# Two Helices on a β-Sheet Face: Reading a Binder Interface

## The surface being covered

The target is a UpxY family transcription antiterminator from Flavobacteriaceae. The binder covers a face of it built from β-strands and the loops beside them, greasy in the middle and dotted with positive charge. Structures and binding effects alike are computed here, not measured, and any of them may be mistaken.

Target sequence: MPWFVICTKFKSEFKVAETLENNGFEVYCPSIISTRQWSDRKKRVKTPLFNSFVFINIAENSREKVFEFINNSRYLFWLRKPAVVRDSEIEVLKEWMSNDQVDEARVSAISAGDKIIIANGNFKEQEAVVKEIGKQRMKLILPLLGFTINVKIKEIL

Starting binder, 70 residues: QEDYEEEAEKLYEKTMEVYFEVESEDAQDKAFAAMRLLMEIMENEDEDAEEKLKEAKKLYKEVIKEIENQ

The predicted pose of the binder on its target:
């Protein structure tokens, strides 16, 4: 069963995800804890990894049911079809974002180099494309959404 | 400076608002492309922020023009 993308009002991502989850939908709103610099201190803030996006695992013929519970939202379309994320890609994101396992996460558009990685690799269609790109640095490529996520895995010191 | 991040956030909000109004799939694709560029600026200290912001503004203007023709 595919993961679709719900576009929400800006800064409503966590509330929409909570509302849908409380009403029996399987949703995921990946988040990152980032450090903001204040004058003489740092503050940790939880923010969505993808602003305005909530991922939802739902059958295509049931997608409209969510609108009984949320407003000002619609499904994301990309390249003339519903934007989707693979189950394996969601599993990787959940692993990385859970239990505070990463120091950093950065979202970027797919680059020419990323396209070469996909084209030259022996990746199965349903397989998540994950590449080690440096010491403790991993990249997840989301070809059906057009993004990559670079993370730095925490080190035990 | 944070000027690019704040400007990107404002344009992102505008782009999301028009995304809900667009009827053509071509306009939806352009709005989404703009949102992707702006998200990169807002969530990272991006050395390409100025170039990405200029491209996102171009895409936004194209979406607005398509809405005017609806």
């Amino acid at each position: 069963m595919p993961w679709f993308v719900i576009c929400t009002k800006f800064k409503s991502e966590f509330k929409v995800a909570e509302t849908l989850e409380n009403n029996g939908f399987e949703v995921y709103c990946p988040s990152i804890i980032s450090t903001r610099q204040w004058s003489d201190r740092k503050k940790r803030v939880k923010t969505p990894l993808f602003n305005s996006f909530v991922f939802i695992n739902i059958a295509e013929n049931s997608r409209e049911k969510v609108f009984e519970f949320i407003n000002n939202s619609r499904y994301l379309f990309w390249l003339r079809k519903p934007a989707v994320v693979r189950d394996s890609e969601i599993e990787v994101l959940k692993e990385w974002m859970s239990n505070d396992q990463v120091d950093e996460a950065r979202v970027s558009a797919i680059s020419a180099g990323d396209k070469i990685i996909i084209a030259n690799g022996n990746f199965k269609e349903q397989e998540a494309v994950v590449k080690e790109i440096g010491k403790q640095r991993m990249k997840l490529i989301l070809p059906l959404l057009g993004f990559t996520i670079n993370v730095k895995i925490k080190e035990i010191l | 400076q944070e000027d690019y991040e704040e400007e990107a956030e404002k344009l992102y909000e505008k782009t999301m608002e028009v995304y809900f109004e667009v009827e053509s799939e071509d306009a939806q694709d352009k709005a989404f492309a703009a949102m992707r560029l702006l998200m990169e600026i807002m969530e990272n200290e991006d050395e390409d922020a100025e170039e990405k912001l200029k491209e996102a503004k171009k895409l936004y203007k194209e979406v607005i023009k398509e809405i005017e023709n609806q």

On the target, F53, L76, W78 and F147 form the greasy middle. F10, F50 and N51 lie to one side, R74 and R80 to another, and V107, S108 and A109 form a strand edge. Two binder helices cover this face. Helix 1 brings Y12, M16, Y19 and F20; helix 2 brings D29, F32, R36, M39 and E40. A short loop holding V22 joins them.

Each variant below is compared with the reference, meaning the best design so far. At first that is the starting binder.

## The greasy middle and helix 1

Is the interaction with the target likely to be reinforced by M39->I on helix 2 together with D46->F in the loop after it? No, likely undermined, so the reference stays. In the reference, binder M39 sits against target F50 and V107, while D46 has no steady partner. The variant's predicted pose is too uncertain to show what replaces these contacts. I39 is still greasy, so loss of greasiness cannot be the explanation, and the pair doesn't show which swap does the harm.

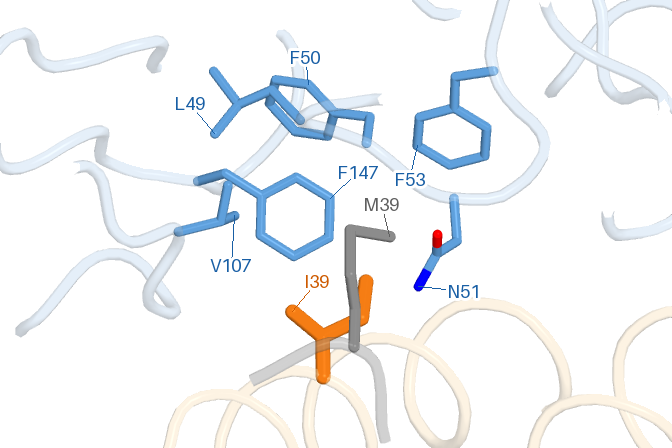
Close-up of M39->I near target F50, F53, V107 and F147, with the old side chain gray, the new one orange and the target's residues blue. Each close-up shows one of several predicted models, with close polar atoms joined by dashes; the text follows the consensus of the predictions, so the two can differ.

Is binding predicted to be better after Y19->D, near the end of helix 1, or not? Not; it is expected to be worse, and the reference is kept. Binder Y19 covers target C7, R74 and L76, and its side chain hydrogen-bonds to the backbone of F77. Its own backbone also bonds to R74. No reliable pose emerges for D19. A likely reason is that aspartate is too small to cover what the tyrosine ring covers, and its charge suits L76 poorly, even with R74 nearby.

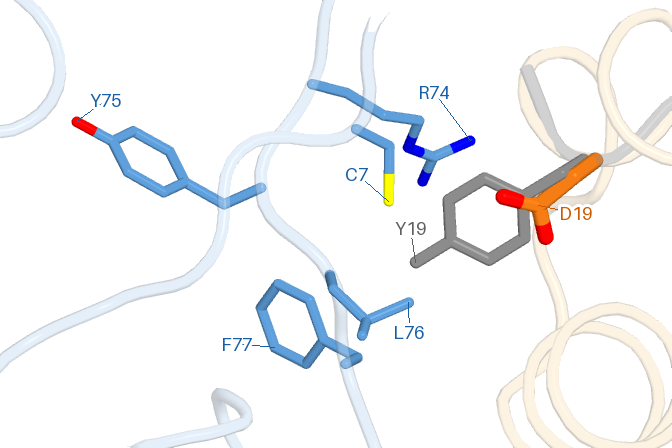
Close-up of Y19->D, laid onto the earlier design's pose, with target C7, R74, L76 and F77.

How does the Y12->N variant, changed in the middle of helix 1, stack up against the reference on predicted binding? Behind it, so N12 is dropped. Binder Y12 lies against target F10, N51 and S52, and its side chain hydrogen-bonds to the backbone of N51. The model is unsure where the variant sits. Asparagine is polar and has no ring, which probably leaves F10 without a good aromatic neighbor.

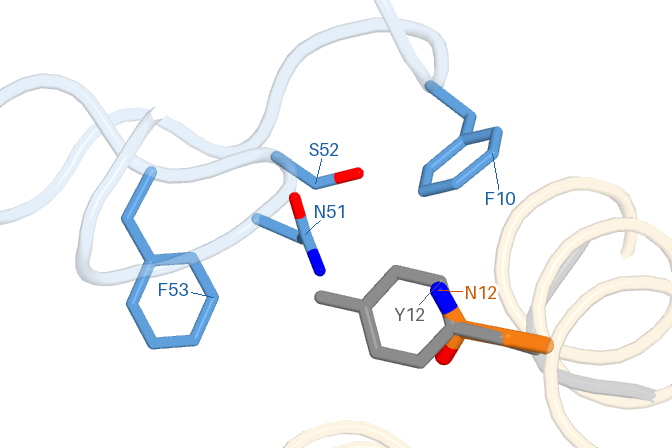
Close-up of Y12->N, laid onto the earlier design's pose, with target F10, N51 and S52.

Estimate whether D29->P plus F32->W, both on helix 2, improves, impairs or maintains binding. Likely impairs, and neither swap is carried forward. Binder D29's side chain hydrogen-bonds to the backbone of target L79, and F32 reaches into the greasy middle, touching F53, L76, W78, L145 and F147. The new contacts can't be read with confidence. Proline has no side-chain group to replace that hydrogen bond and tends to disrupt helices, so it is a plausible culprit, but W32 arrives with it and the two can't be separated.

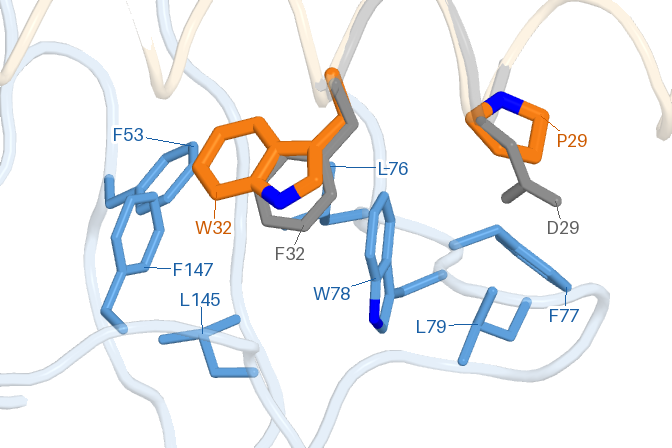
Close-up of F32->W and D29->P, laid onto the earlier design's pose, with target F53, L76, W78, L79 and F147.

Is the interaction with the target likely to be reinforced by Y12->Q on helix 1 with M39->E on helix 2? No, likely undermined; the reference remains the starting binder. Y12 is the binder's neighbor to target F10, N51 and S52, and M39 its neighbor to F50 and V107. The variant's placement on the target is unclear. Both swaps put polar groups, one of them charged, where the target is largely greasy, which probably costs binding, though the share owed to each is unknown.

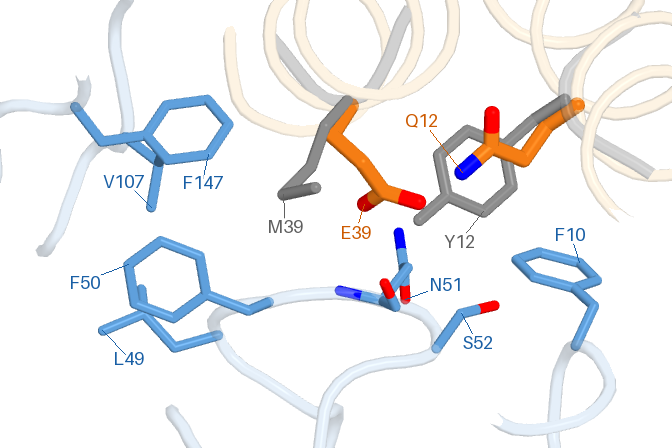
Close-up of M39->E and Y12->Q, laid onto the earlier design's pose, with target F10, F50, N51 and V107.

## The loop and the rim of helix 2

Is binding predicted to be better after Q28->W, early in helix 2, or not? Not; it is expected to be worse, and Q28 stays. In the reference this glutamine only grazes target R74 and F77. The variant gives no dependable pose, so its contacts explain nothing directly. Perhaps the much larger tryptophan has no room at this rim.

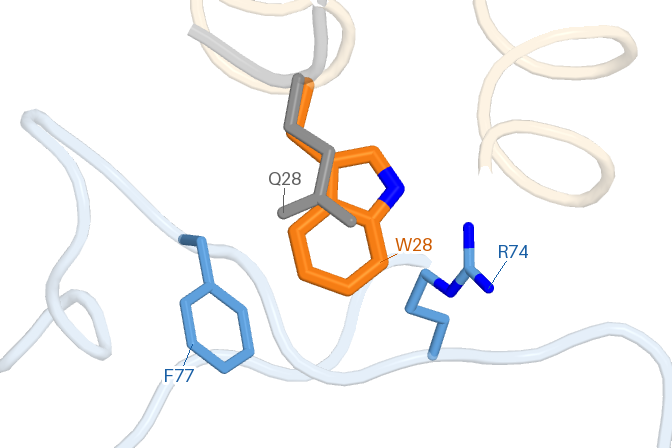
Close-up of Q28->W with target R74 and F77.

How does the V22->W variant, changed in the loop between the helices, stack up against the reference on predicted binding? Behind it, so V22 is retained. The reference contact here comes from the binder's backbone, which hydrogen-bonds to target R74. Tryptophan has a backbone too, so the swap doesn't remove that bond outright. Its bulk may upset the short loop, but with an uncertain pose that is only a guess.

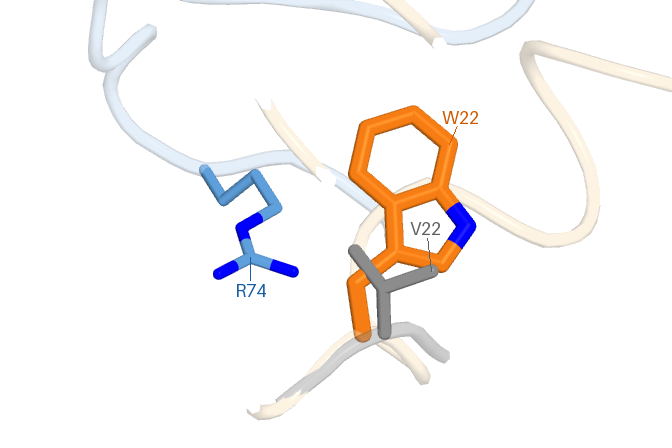
Close-up of V22->W, laid onto the earlier design's pose, with target R74.

Estimate whether M42->W, near the end of helix 2, improves, impairs or maintains binding. Likely impairs, and the reference is unchanged. Binder M42 makes only light contact with target F10 and N51. Tryptophan is also greasy, so size is the more likely problem, but the variant's pose is too doubtful to confirm it.

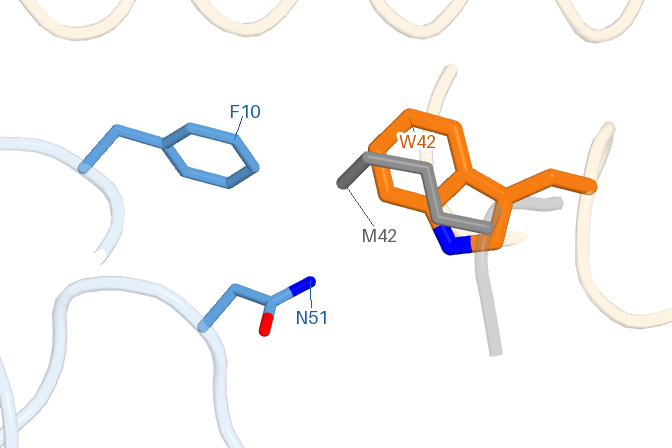
Close-up of M42->W with target F10 and N51.

## Helix 1 between F10 and R74

Is the interaction with the target likely to be reinforced by Y12->F and F20->L, both on helix 1? Yes, likely reinforced, and by a large margin; this variant becomes the new reference. F12 keeps the neighbors Y12 had, target F10, N51 and S52, but gives up the hydrogen bond to the backbone of N51. L20 still covers C7, N72, S73 and R74, and trades T8 for K9. Both new side chains are purely greasy, which may suit these spots, but the contacts change too little to explain so large a gain or to divide the credit.

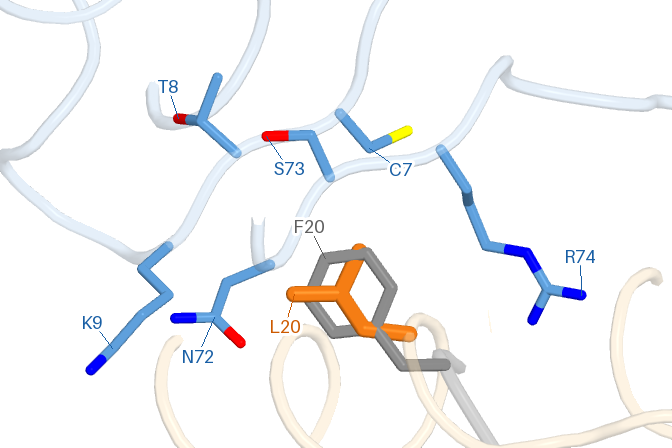
Close-up of F20->L with target C7, T8, K9, N72, S73 and R74.

## The end of helix 2 and the strand edge

Is binding predicted to be better after E43->K, the last stretch of helix 2, or not? Better, yes, and K43 joins the reference. Binder E43 lies against target R106 and V107, and its side chain hydrogen-bonds to the backbone of V107. K43 bonds instead to the backbone of P48 and to N51. Nearby, M39 trades F53 for F50, and E40 trades A109 for S108. Charge alone would favor glutamate beside R106, so the gain probably comes from the new hydrogen bonds.

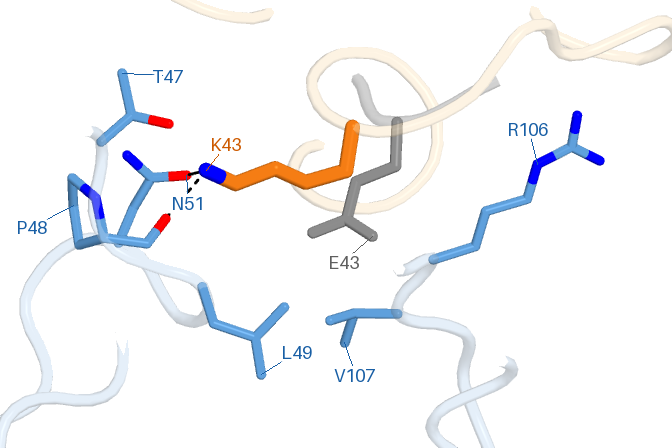
Close-up of E43->K with target P48, N51, R106 and V107.

How does the variant with A33->L and E40->T, both on helix 2, stack up against the reference on predicted binding? Ahead of it, so both swaps are carried forward. T40 keeps E40's place against target S108 and its side-chain hydrogen bond to the backbone of A109, now without a charge. L33 only brushes W78, where A33 had no steady contact. Elsewhere, binder D29 gains W78, R36 gains G146 and M42 gains N51. These small additions fit the result, but don't show which swap earns it.

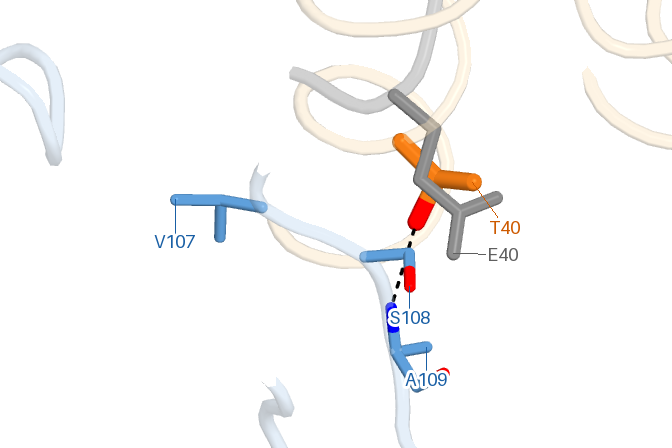
Close-up of E40->T with target V107, S108 and A109.

Estimate whether T40->N with K43->S improves, impairs or maintains binding. Likely impairs, and T40 and K43 both stay. N40 holds on to target S108 and the backbone of A109, and adds contact with A109 itself. S43 loses the hydrogen bonds to N51 and the backbone of P48, making one to the backbone of V107 instead. Serine is much shorter than lysine, so lost reach at 43 is the likelier cause, though the paired swaps leave this unproven.

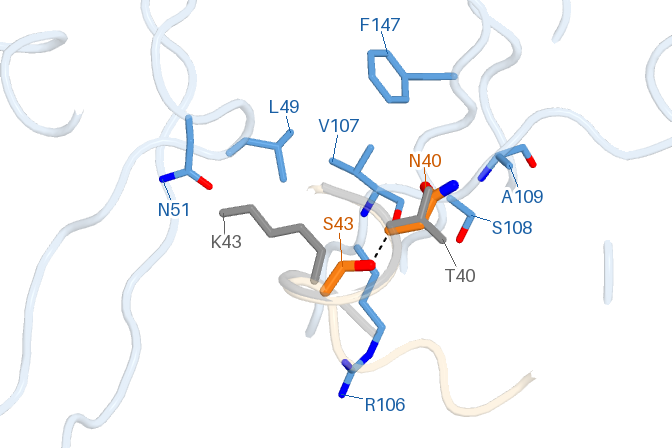
Close-up of K43->S and T40->N with target N51, V107, S108 and A109.

## Back across both helices

Is the interaction with the target likely to be reinforced by D3->G, near the binder's start, and L20->K on helix 1? No, likely undermined, and severely; the reference holds. D3 has no steady target contact, whereas L20 lies against target C7, K9, N72, S73 and R74. No trustworthy pose is available for the variant. Lysine brings a positive charge close to K9 and R74, and like charges repel, so K20 is the main suspect, although D3->G is not cleared.

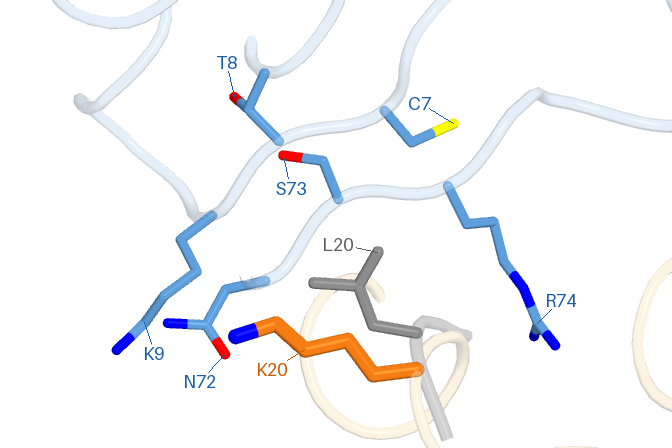
Close-up of L20->K, laid onto the earlier design's pose, with target C7, K9, N72, S73 and R74.

Is binding predicted to be better after T40->K, on helix 2, or not? Not; it is expected to be far worse, and T40 is kept. K40 still touches target A109 but loses S108 and the hydrogen bond to the backbone of A109. Binder R36 also loses G146, while Y19 gains a side-chain bond to the backbone of Y75. This swap is made alone, so the drop belongs to position 40, probably because the long, charged lysine can't replace threonine's compact contact.

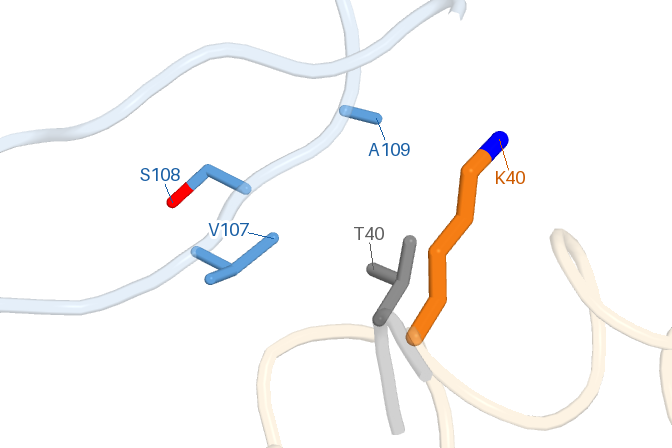
Close-up of T40->K with target V107, S108 and A109.

How does the variant with F12->I on helix 1 and M39->N on helix 2 stack up against the reference on predicted binding? Far behind it, so neither is adopted. I12 keeps target F10 but loses N51 and S52. N39 hydrogen-bonds to N51, side chain and backbone, and still touches F147, but gives up F50 and F53. Binder L20, F32 and K43 each lose a contact as well. The new polar bonds probably don't repay the lost greasy contact, though the two swaps can't be told apart.

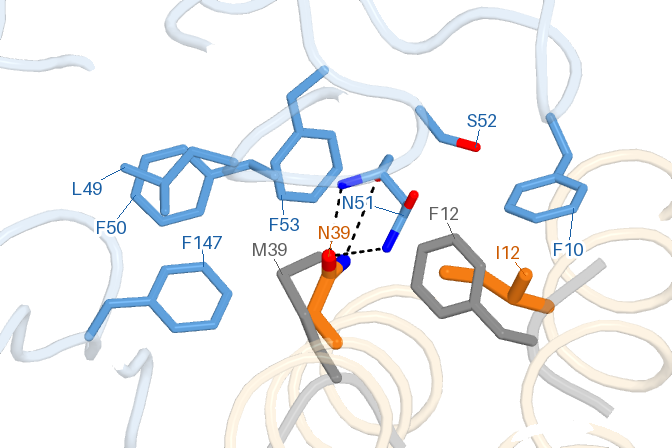
Close-up of M39->N and F12->I with target F10, F50, N51, S52, F53 and F147.

Estimate whether E25->S, at the start of helix 2, improves, impairs or maintains binding. Likely maintains, so the reference stays as it is. E25 forms a salt bridge with target R80; S25 replaces it with a hydrogen bond to the same residue. Binder F32 loses F147. Binder D26 also pairs with R80, which may be why losing one charge matters so little.

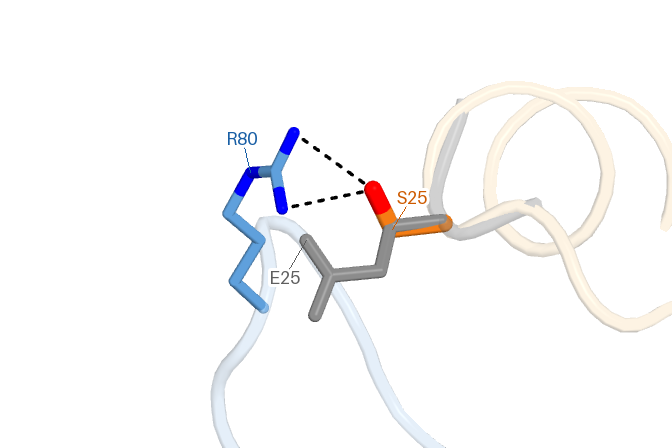
Close-up of E25->S with target R80.

## What this target wants from a binder

The best-ranked design is the variant that brought in L33 and T40, which also carries F12, L20 and K43, and is predicted to bind far better than the starting binder: QEDYEEEAEKLFEKTMEVYLEVESEDAQDKAFLAMRLLMTIMKNEDEDAEEKLKEAKKLYKEVIKEIENQ

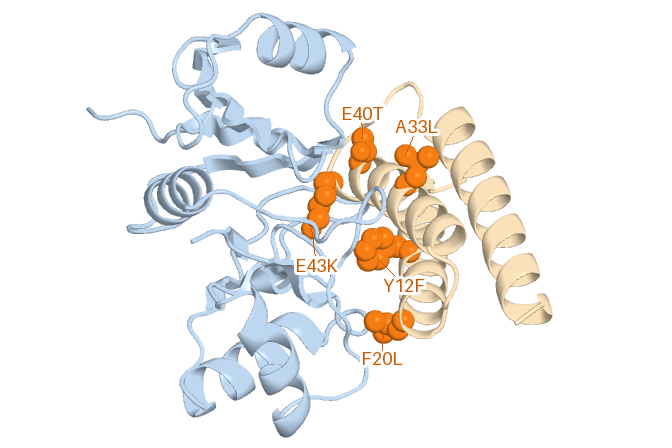
The whole final complex, target pale blue and binder pale orange, with the side chains that differ from the start as orange spheres.

The predictions favor an aromatic residue at binder position 12, beside target F10: Y and F both serve, N alone does worse, and Q and I fail only in company with other swaps. Y19 looks important against C7, R74 and L76. Position 20 favors a greasy side chain, F or L, and probably not lysine beside K9 and R74. At 39, methionine outranks I, E and N, though each of those came with a second swap.

Along the strand edge, position 40 favors a compact, uncharged side chain such as T that can bond to the backbone of A109, and lysine there is best avoided. Position 43 favors K, which reaches P48 and N51. Near R80, E25 can become S at little expected cost while D26 remains.

The predictions also advise against tryptophan at 22, 28 and 42, and against the P29 and W32 pair, whose separate effects are unknown. Overall, they favor greasy side chains over the middle, hydrogen bonds at the strand edge, and caution with bulk at the rim.